A surface that mixes oily side chains with acids, bases and exposed backbone poses an awkward chemical problem. A binder has to cover the nonpolar parts while leaving no polar group stripped of water and without a partner. The surface here belongs to ribosomal protein S18-alanine N-acetyltransferase from a Candidatus Lokiarchaeota archaeon, possibly just one domain of it, and the binder is a helical miniprotein of 93 residues. Nothing is measured in a lab: every structure and every outcome is computed.

Target sequence: MKIEKVKINDLNQINSLEKTTFKDDSFSKETIEQLLYNNTFFFKLLNSNEKIIGFVIVLEQERNTLNIISLLIKEGYRNMGLGSFLLNHVLMEVEKSQIFKRIILNVRTSNLSALKLYKNHDFRIIKEIDNYYRIGDNAFLMELKL

Starting binder: MSLAQQIIKLVNDTLPTLGLGDVPPKKNLIKAKQMLIKAKELVIEAKLSKYILEDVEEAIDEVQKIIDGIEPKKALKKAKLFAFDALDKFKGQ

The binder meets the target mainly through helices 1 and 4, with help from helix 3 and nearby loops. Each candidate is built on the parent, the best design so far, and compared with it. Replacements are always in the binder.

The first candidate is G19F/L87F. Loop residue Gly19 makes a backbone hydrogen bond to target Gln34, and Leu87 in helix 4 rests on target Phe27. Now, when it comes to this pair, predicted binding gets much worse. Phe19 lies against target Gln34 and Asn38 without the backbone bond, Phe87 stays on Phe27, and binder Leu15 loses Gln34. The added bulk may unseat helix 1, though either ring could be responsible.

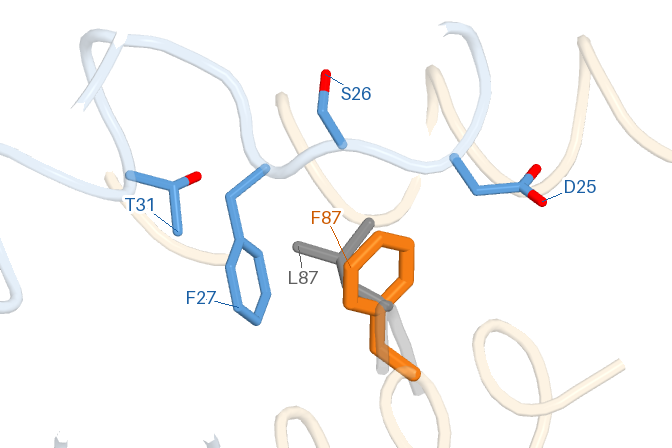
L87F near target Asp25, Ser26, Phe27 and Thr31, with the old side chain gray, the new one orange and target residues blue. Throughout, dashed lines are the polar contacts of just the one model drawn; the description keeps to bonds found in a majority of the models.

S49A changes a loop serine that hydrogen bonds to the backbone of target Asn131 and Tyr132. My reading of the prediction is that it weakens binding. Ala49 only grazes those residues, and several binder contacts with target Arg134 disappear, although the binder's terminal Gln93 finds new partners. The hydroxyl probably pins this target loop in a way a methyl group cannot.

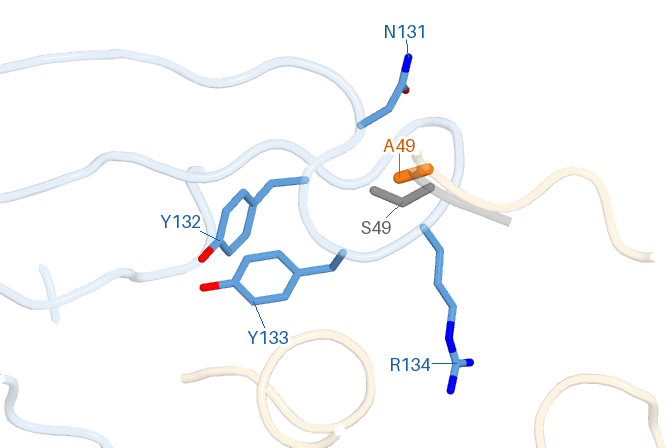
S49A beside target Asn131, Tyr132, Tyr133 and Arg134.

K80L/F84Y alters helix 4, where Lys80 hydrogen bonds to target Gln34 and Phe84 sits among target Thr31, Gln34, Leu35 and Leu59. For the modelled complex, this is a strongly affinity-reducing change. Leu80 hardly reaches Gln34, and both Tyr84 and binder Leu15 lose touch with it. A weakened hold on Gln34 is a plausible cause, as is a new hydroxyl among nonpolar neighbors.

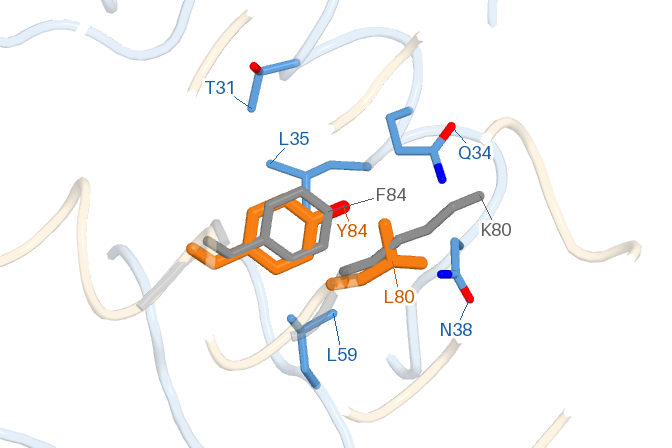
K80L/F84Y with target Thr31, Gln34, Leu35, Asn38 and Leu59.

In L15D/F90L, the outgoing Leu15 of helix 1 covers target Thr31 and Gln34, and Phe90 of helix 4 leans on target Arg134. For the binder carrying both replacements, predicted association is disfavored relative to the parent. Asp15 hydrogen bonds to Thr31 but leaves Gln34 and lies against target Glu30, another acid. Leu90 holds Arg134 only through its backbone. The new polar bonds apparently do not repay the lost packing.

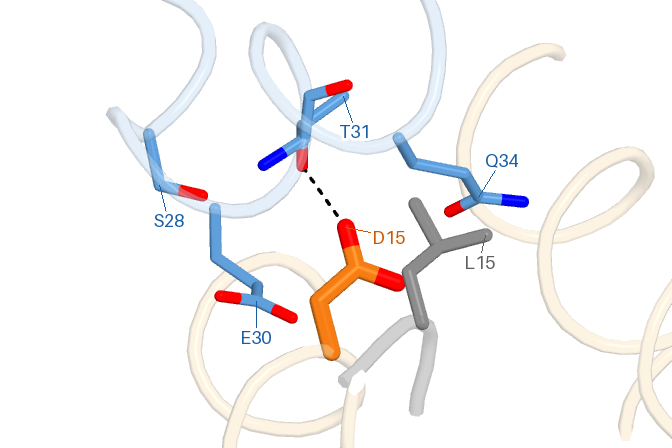
L15D near target Ser28, Glu30, Thr31 and Gln34.

D88N/K91W falls late in helix 4. Asp88 just brushes target Phe27, Ile69 and Tyr133. Lys91 forms a salt bridge with target Glu18, lies along Phe22, Asp25 and Phe27, and bonds to Arg108 through its backbone. Under these replacements, the interface is expected to become far weaker. The binder cannot be placed reliably, so there are no new contacts to read. Trading a flexible cation for a rigid indole seems the more disruptive step, but that is conjecture.

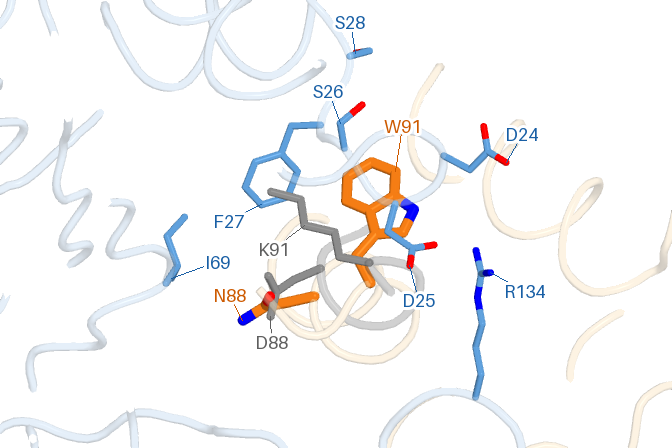
D88N/K91W with target Asp24 through Ser28, Ile69 and Arg134.

Next is N12D/Y51F. Asn12 in helix 1 hydrogen bonds to target Thr31 and to both the side chain and backbone of Ser28, while Tyr51 in helix 3 covers target Ile129 and Tyr132. With this pair, computed binding gets much worse. Phe51 keeps the same partners. Asp12 loses the bond to the Ser28 backbone and brings a negative charge close to target Glu30. That makes the aspartate the likelier culprit, though it is not tested alone.

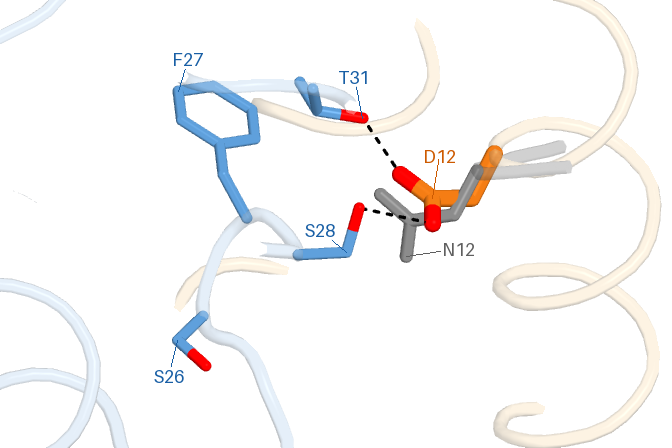
N12D beside target Ser26, Phe27, Ser28 and Thr31.

A4D/F84I replaces Ala4, which sits early in helix 1 and scarcely meets target Arg134, and Phe84, the ring among target Thr31, Gln34, Leu35 and Leu59. My expectation is that it strengthens binding, and it becomes the parent. Asp4 forms a salt bridge with Arg134, while Ile84 touches only Leu35. The charge pair may help, or a smaller side chain may let helix 4 settle better; this candidate cannot separate the two.

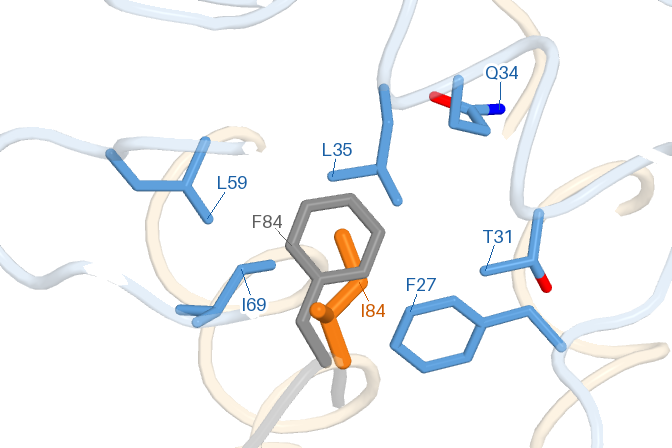
F84I among target Phe27, Thr31, Gln34, Leu35, Leu59 and Ile69.

K47Y changes a loop lysine in only glancing contact with target Ile135. In the predicted complex, it is an affinity-reducing change. Tyr47 finds no lasting partner, contacts with the nearby target loop reshuffle, and the salt bridge between binder Lys78 and target Glu62 is lost. Nothing at position 47 itself explains the result.

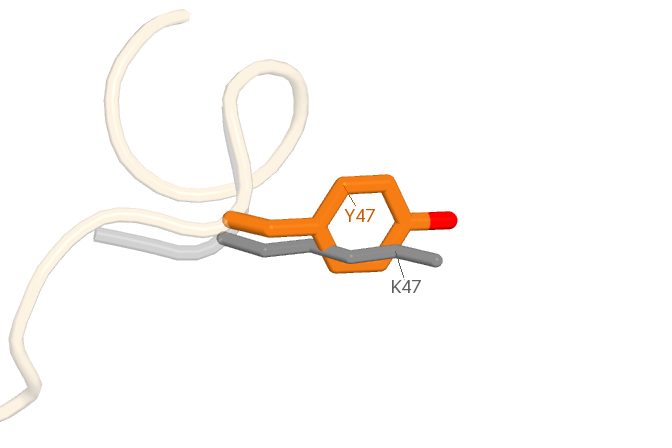
K47Y, with no target residue near enough to draw.

D88T replaces the helix 4 aspartate, which in this parent lies against target Phe27. For the binder carrying it, computed association is favored over the parent, and the replacement is carried forward. Thr88 reaches both Phe27 and target Ile69. A carboxylate is costly to bury beside such nonpolar groups, so removing the charge and adding a methyl group probably both help.

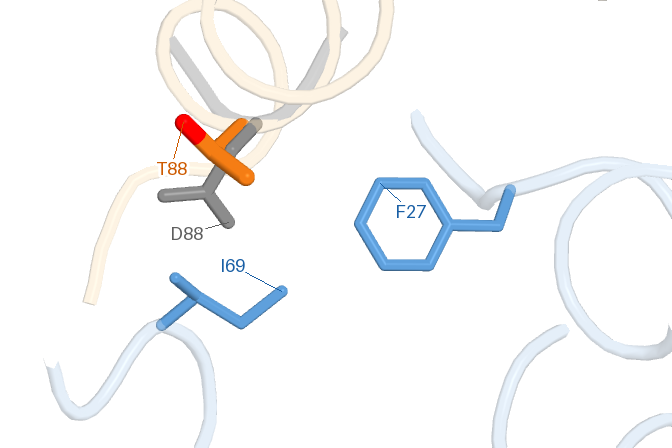
D88T against target Phe27 and Ile69.

L15R/K91A replaces the leucine on target Thr31 and Gln34 and the lysine that pairs with target Glu18 and runs past Phe22, Asp25 and Phe27. Under this pair, the modelled interface becomes far weaker. Arg15 keeps the packing but not the backbone bond to Gln34. Ala91 touches only Phe22, and the salt bridge is gone. Losing the lysine's reach and charge is a likely cost, though the arginine may contribute.

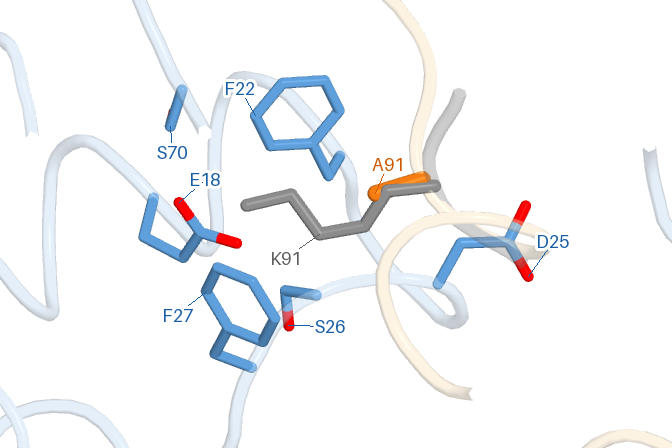
K91A near target Glu18, Phe22, Asp25, Ser26, Phe27 and Ser70.

L87D changes the other helix 4 residue resting on target Phe27. When it comes to this replacement, predicted binding gets much worse. Asp87 stays by the ring and gains a hydrogen bond to target Thr31, but binder Asn12 loses its bonds to target Ser28, and binder Gln5 its bond to target Asp24. As at position 88, an acid seems a poor cover for Phe27, and here it also appears to disturb helix 1.

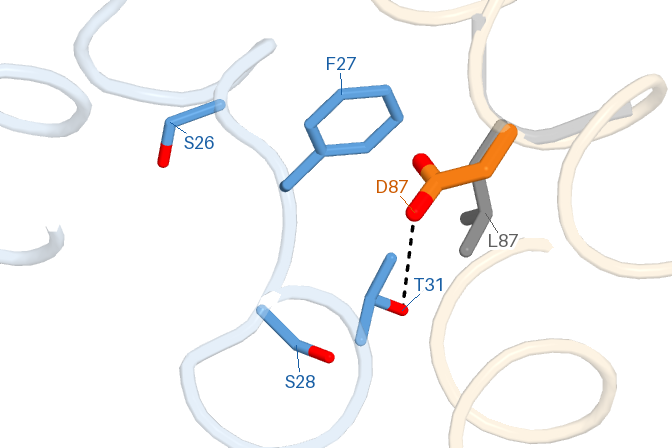
L87D beside target Ser26, Phe27, Ser28 and Thr31.

L15K/Y51Q replaces Leu15, on target Thr31 and Gln34, and Tyr51, on target Ile129 and Tyr132. I read the prediction as greatly weakened binding. Lys15 keeps the leucine's contacts and adds a hydrogen bond to Thr31, whereas Gln51 retains Ile129 but loses Tyr132. The missing ring may matter. So may the charge at position 15, since all three charged residues tried there appear in poorer candidates, though never alone.

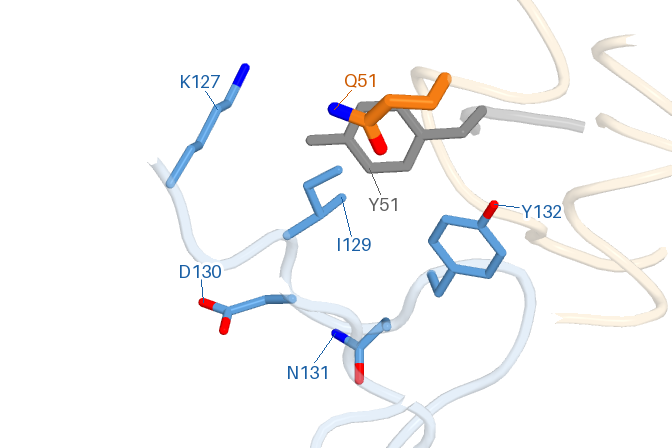
Y51Q near target Lys127, Ile129, Asp130, Asn131 and Tyr132.

In K80L/T88V, Lys80 starts out both packed against and hydrogen bonded to target Gln34, and Thr88 lies on target Phe27 and Ile69. For the computed complex, the pair is an affinity-reducing change. Val88 keeps both partners, while Leu80 touches Gln34 but cannot bond to it with its side chain. Suspicion falls on K80L, which also appears in an earlier poorer candidate, but neither isolates it.

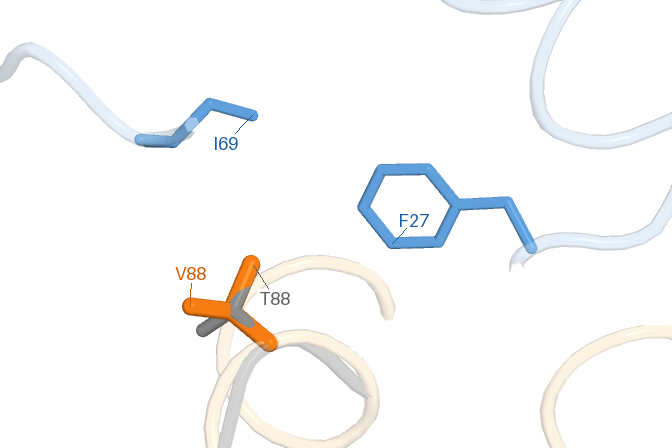
T88V against target Phe27 and Ile69.

Q5V/Y51H replaces Gln5 of helix 1, which hydrogen bonds to target Asp24, and the tyrosine on target Ile129 and Tyr132. For the binder carrying these, predicted association is on par with the parent, which stays in place. Val5 touches Asp24 without the bond. His51 keeps both partners and adds a hydrogen bond to the backbone of target Asp130. A polar ring seems able to stand in for tyrosine, unless a gain and a loss are cancelling.

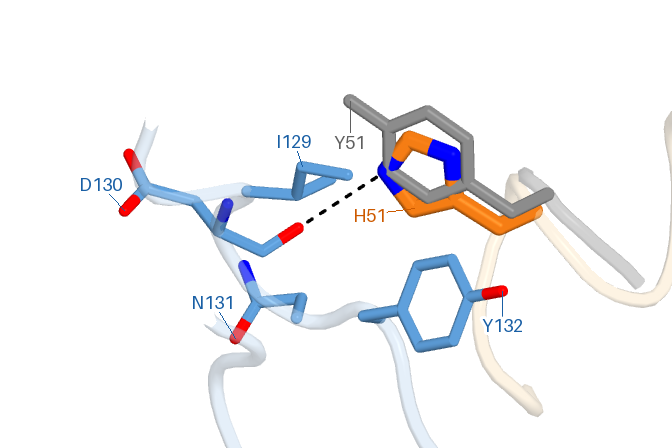
Y51H beside target Ile129, Asp130, Asn131 and Tyr132.

T88L/K91R changes the threonine on target Phe27 and Ile69 together with the lysine paired with target Glu18. Under these replacements, the interface is predicted to become stronger, and this candidate is the new parent. Leu88 covers the same nonpolar pair with a larger side chain. Arg91 leaves target Asp25 but keeps the salt bridge and its contacts with Phe22 and Phe27, and adds a hydrogen bond to target Ser70. Fuller packing and the guanidinium's extra donors are both plausible sources of the gain.

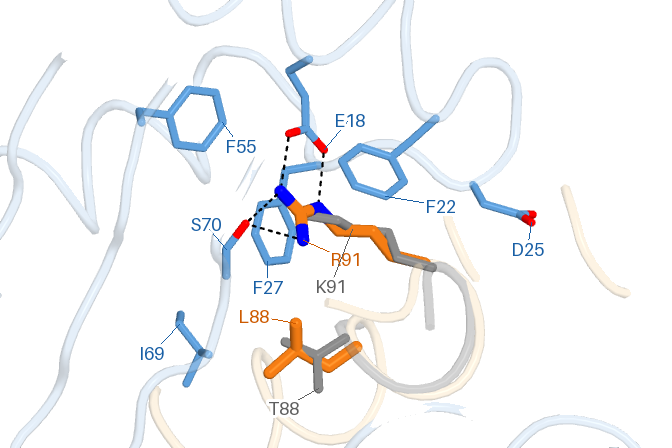
T88L/K91R among target Glu18, Phe22, Asp25, Phe27, Phe55, Ile69 and Ser70.

L88I swaps the leucine on target Phe27 and Ile69 for its isomer. In this case, computed binding stays about where it was, and Leu88 is kept. Ile88 touches the same residues, although binder Ile84 slips off Phe27. The patch seems to care more about nonpolar bulk than about where the side chain branches.

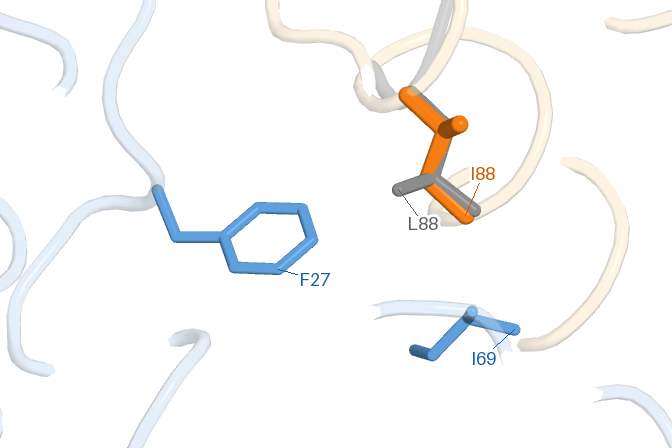
L88I against target Phe27 and Ile69.

L88D/R91L replaces that same leucine and the arginine bonded to target Glu18 and Ser70. My expectation from the prediction is much weaker binding. Asp88 keeps Phe27 but loses Ile69. Leu91 lies along target Asp25, Ser26 and Phe27, away from Glu18, Phe22 and Ser70. Both probably hurt, since an acid returns to the nonpolar patch while the target's acid loses its partner.

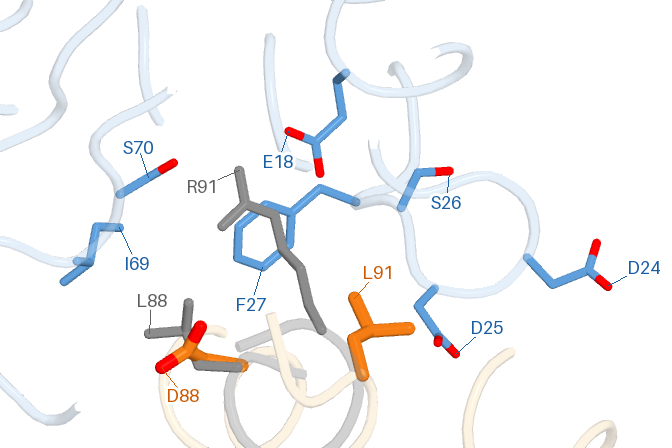
L88D/R91L with target Glu18, Asp24 through Phe27, Ile69 and Ser70.

D4A/K47R replaces the aspartate salt-bridged to target Arg134 and the lysine at the edge of target Ile135. For the modelled complex, this is a roughly affinity-neutral change, and the parent stands. Ala4 has no persistent contact, and Arg47 is as marginal as the lysine. The salt bridge therefore looks dispensable. That hints that F84I drove the earlier gain, although K47R could be masking a loss.

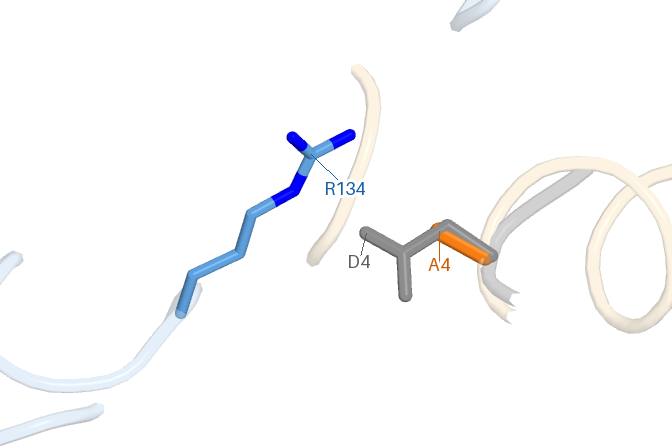
D4A beside target Arg134.

L87F/F90D replaces Leu87, on target Phe27, and Phe90, which leans on target Arg134 and bonds to Arg108 through its backbone. For the binder carrying this pair, predicted association is strongly disfavored relative to the parent. Phe87 spreads onto target Ser26, and Asp90 makes only a backbone bond to Arg134, with no salt bridge. Binder Asn12 and Leu15 lose some of their usual contacts, as with G19F/L87F. A ring at 87 may crowd helix 1, though the loss of Phe90 could matter too.

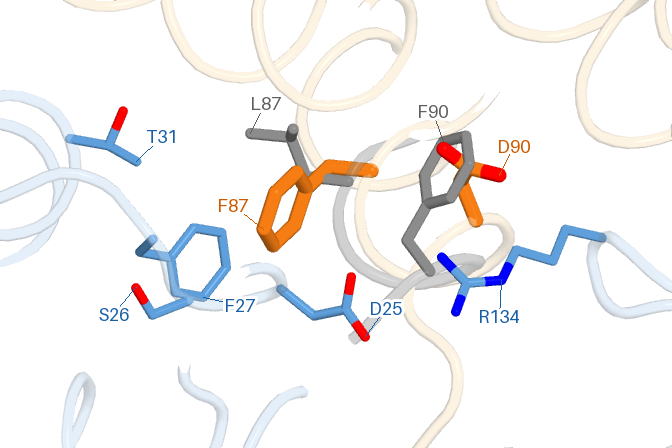
L87F/F90D near target Asp25, Ser26, Phe27, Thr31 and Arg134.

The best design overall is the parent that emerged from T88L/K91R. It differs from the start by A4D/F84I/D88L/K91R, is predicted to bind far better, and has a confidently modelled interface.

Final binder: MSLDQQIIKLVNDTLPTLGLGDVPPKKNLIKAKQMLIKAKELVIEAKLSKYILEDVEEAIDEVQKIIDGIEPKKALKKAKLFAIDALLKFRGQ

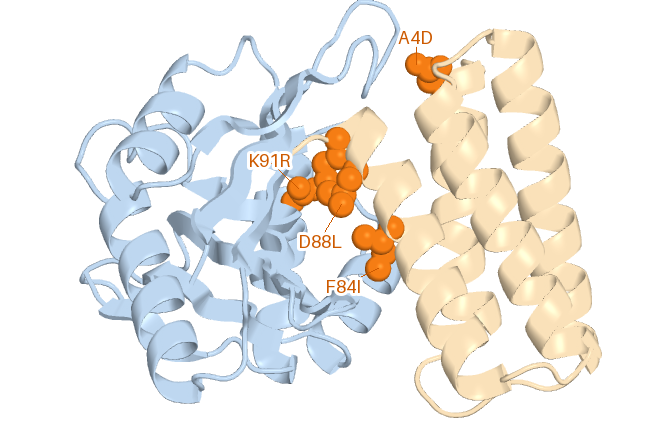
The whole final complex, with the target pale blue, the binder pale orange and the side chains that differ from the start as orange spheres.

The predictions favor a nonpolar face on helix 4, with binder Ile84, Leu87 and Leu88 covering target Phe27, Leu35 and Ile69. Leucine and isoleucine serve equally at 88, and the clearest lesson is to avoid aspartate at 87 or 88. At 91 they favor a long cation that reaches target Glu18, with arginine also able to bond to Ser70. Alanine, leucine and tryptophan there appear only in much poorer candidates, each with a second replacement.

Around that core, the predictions favor the hydroxyl of binder Ser49 against the target's loop backbone. Evidence from paired replacements also supports a neutral amide at 12 for target Ser28 and Thr31, leucine at 15, glycine at 19 and lysine at 80 around target Gln34, a ring such as tyrosine or histidine at 51 for target Ile129 and Tyr132, and phenylalanine at 90 on target Arg134. Binder positions 4 and 5 look more forgiving. Tyrosine at 47 is disfavored, and acids near target Glu30 and extra bulk at 19 or 87 are suspect. In these predictions, an added hydrogen bond is no reason to give up nonpolar cover of the core.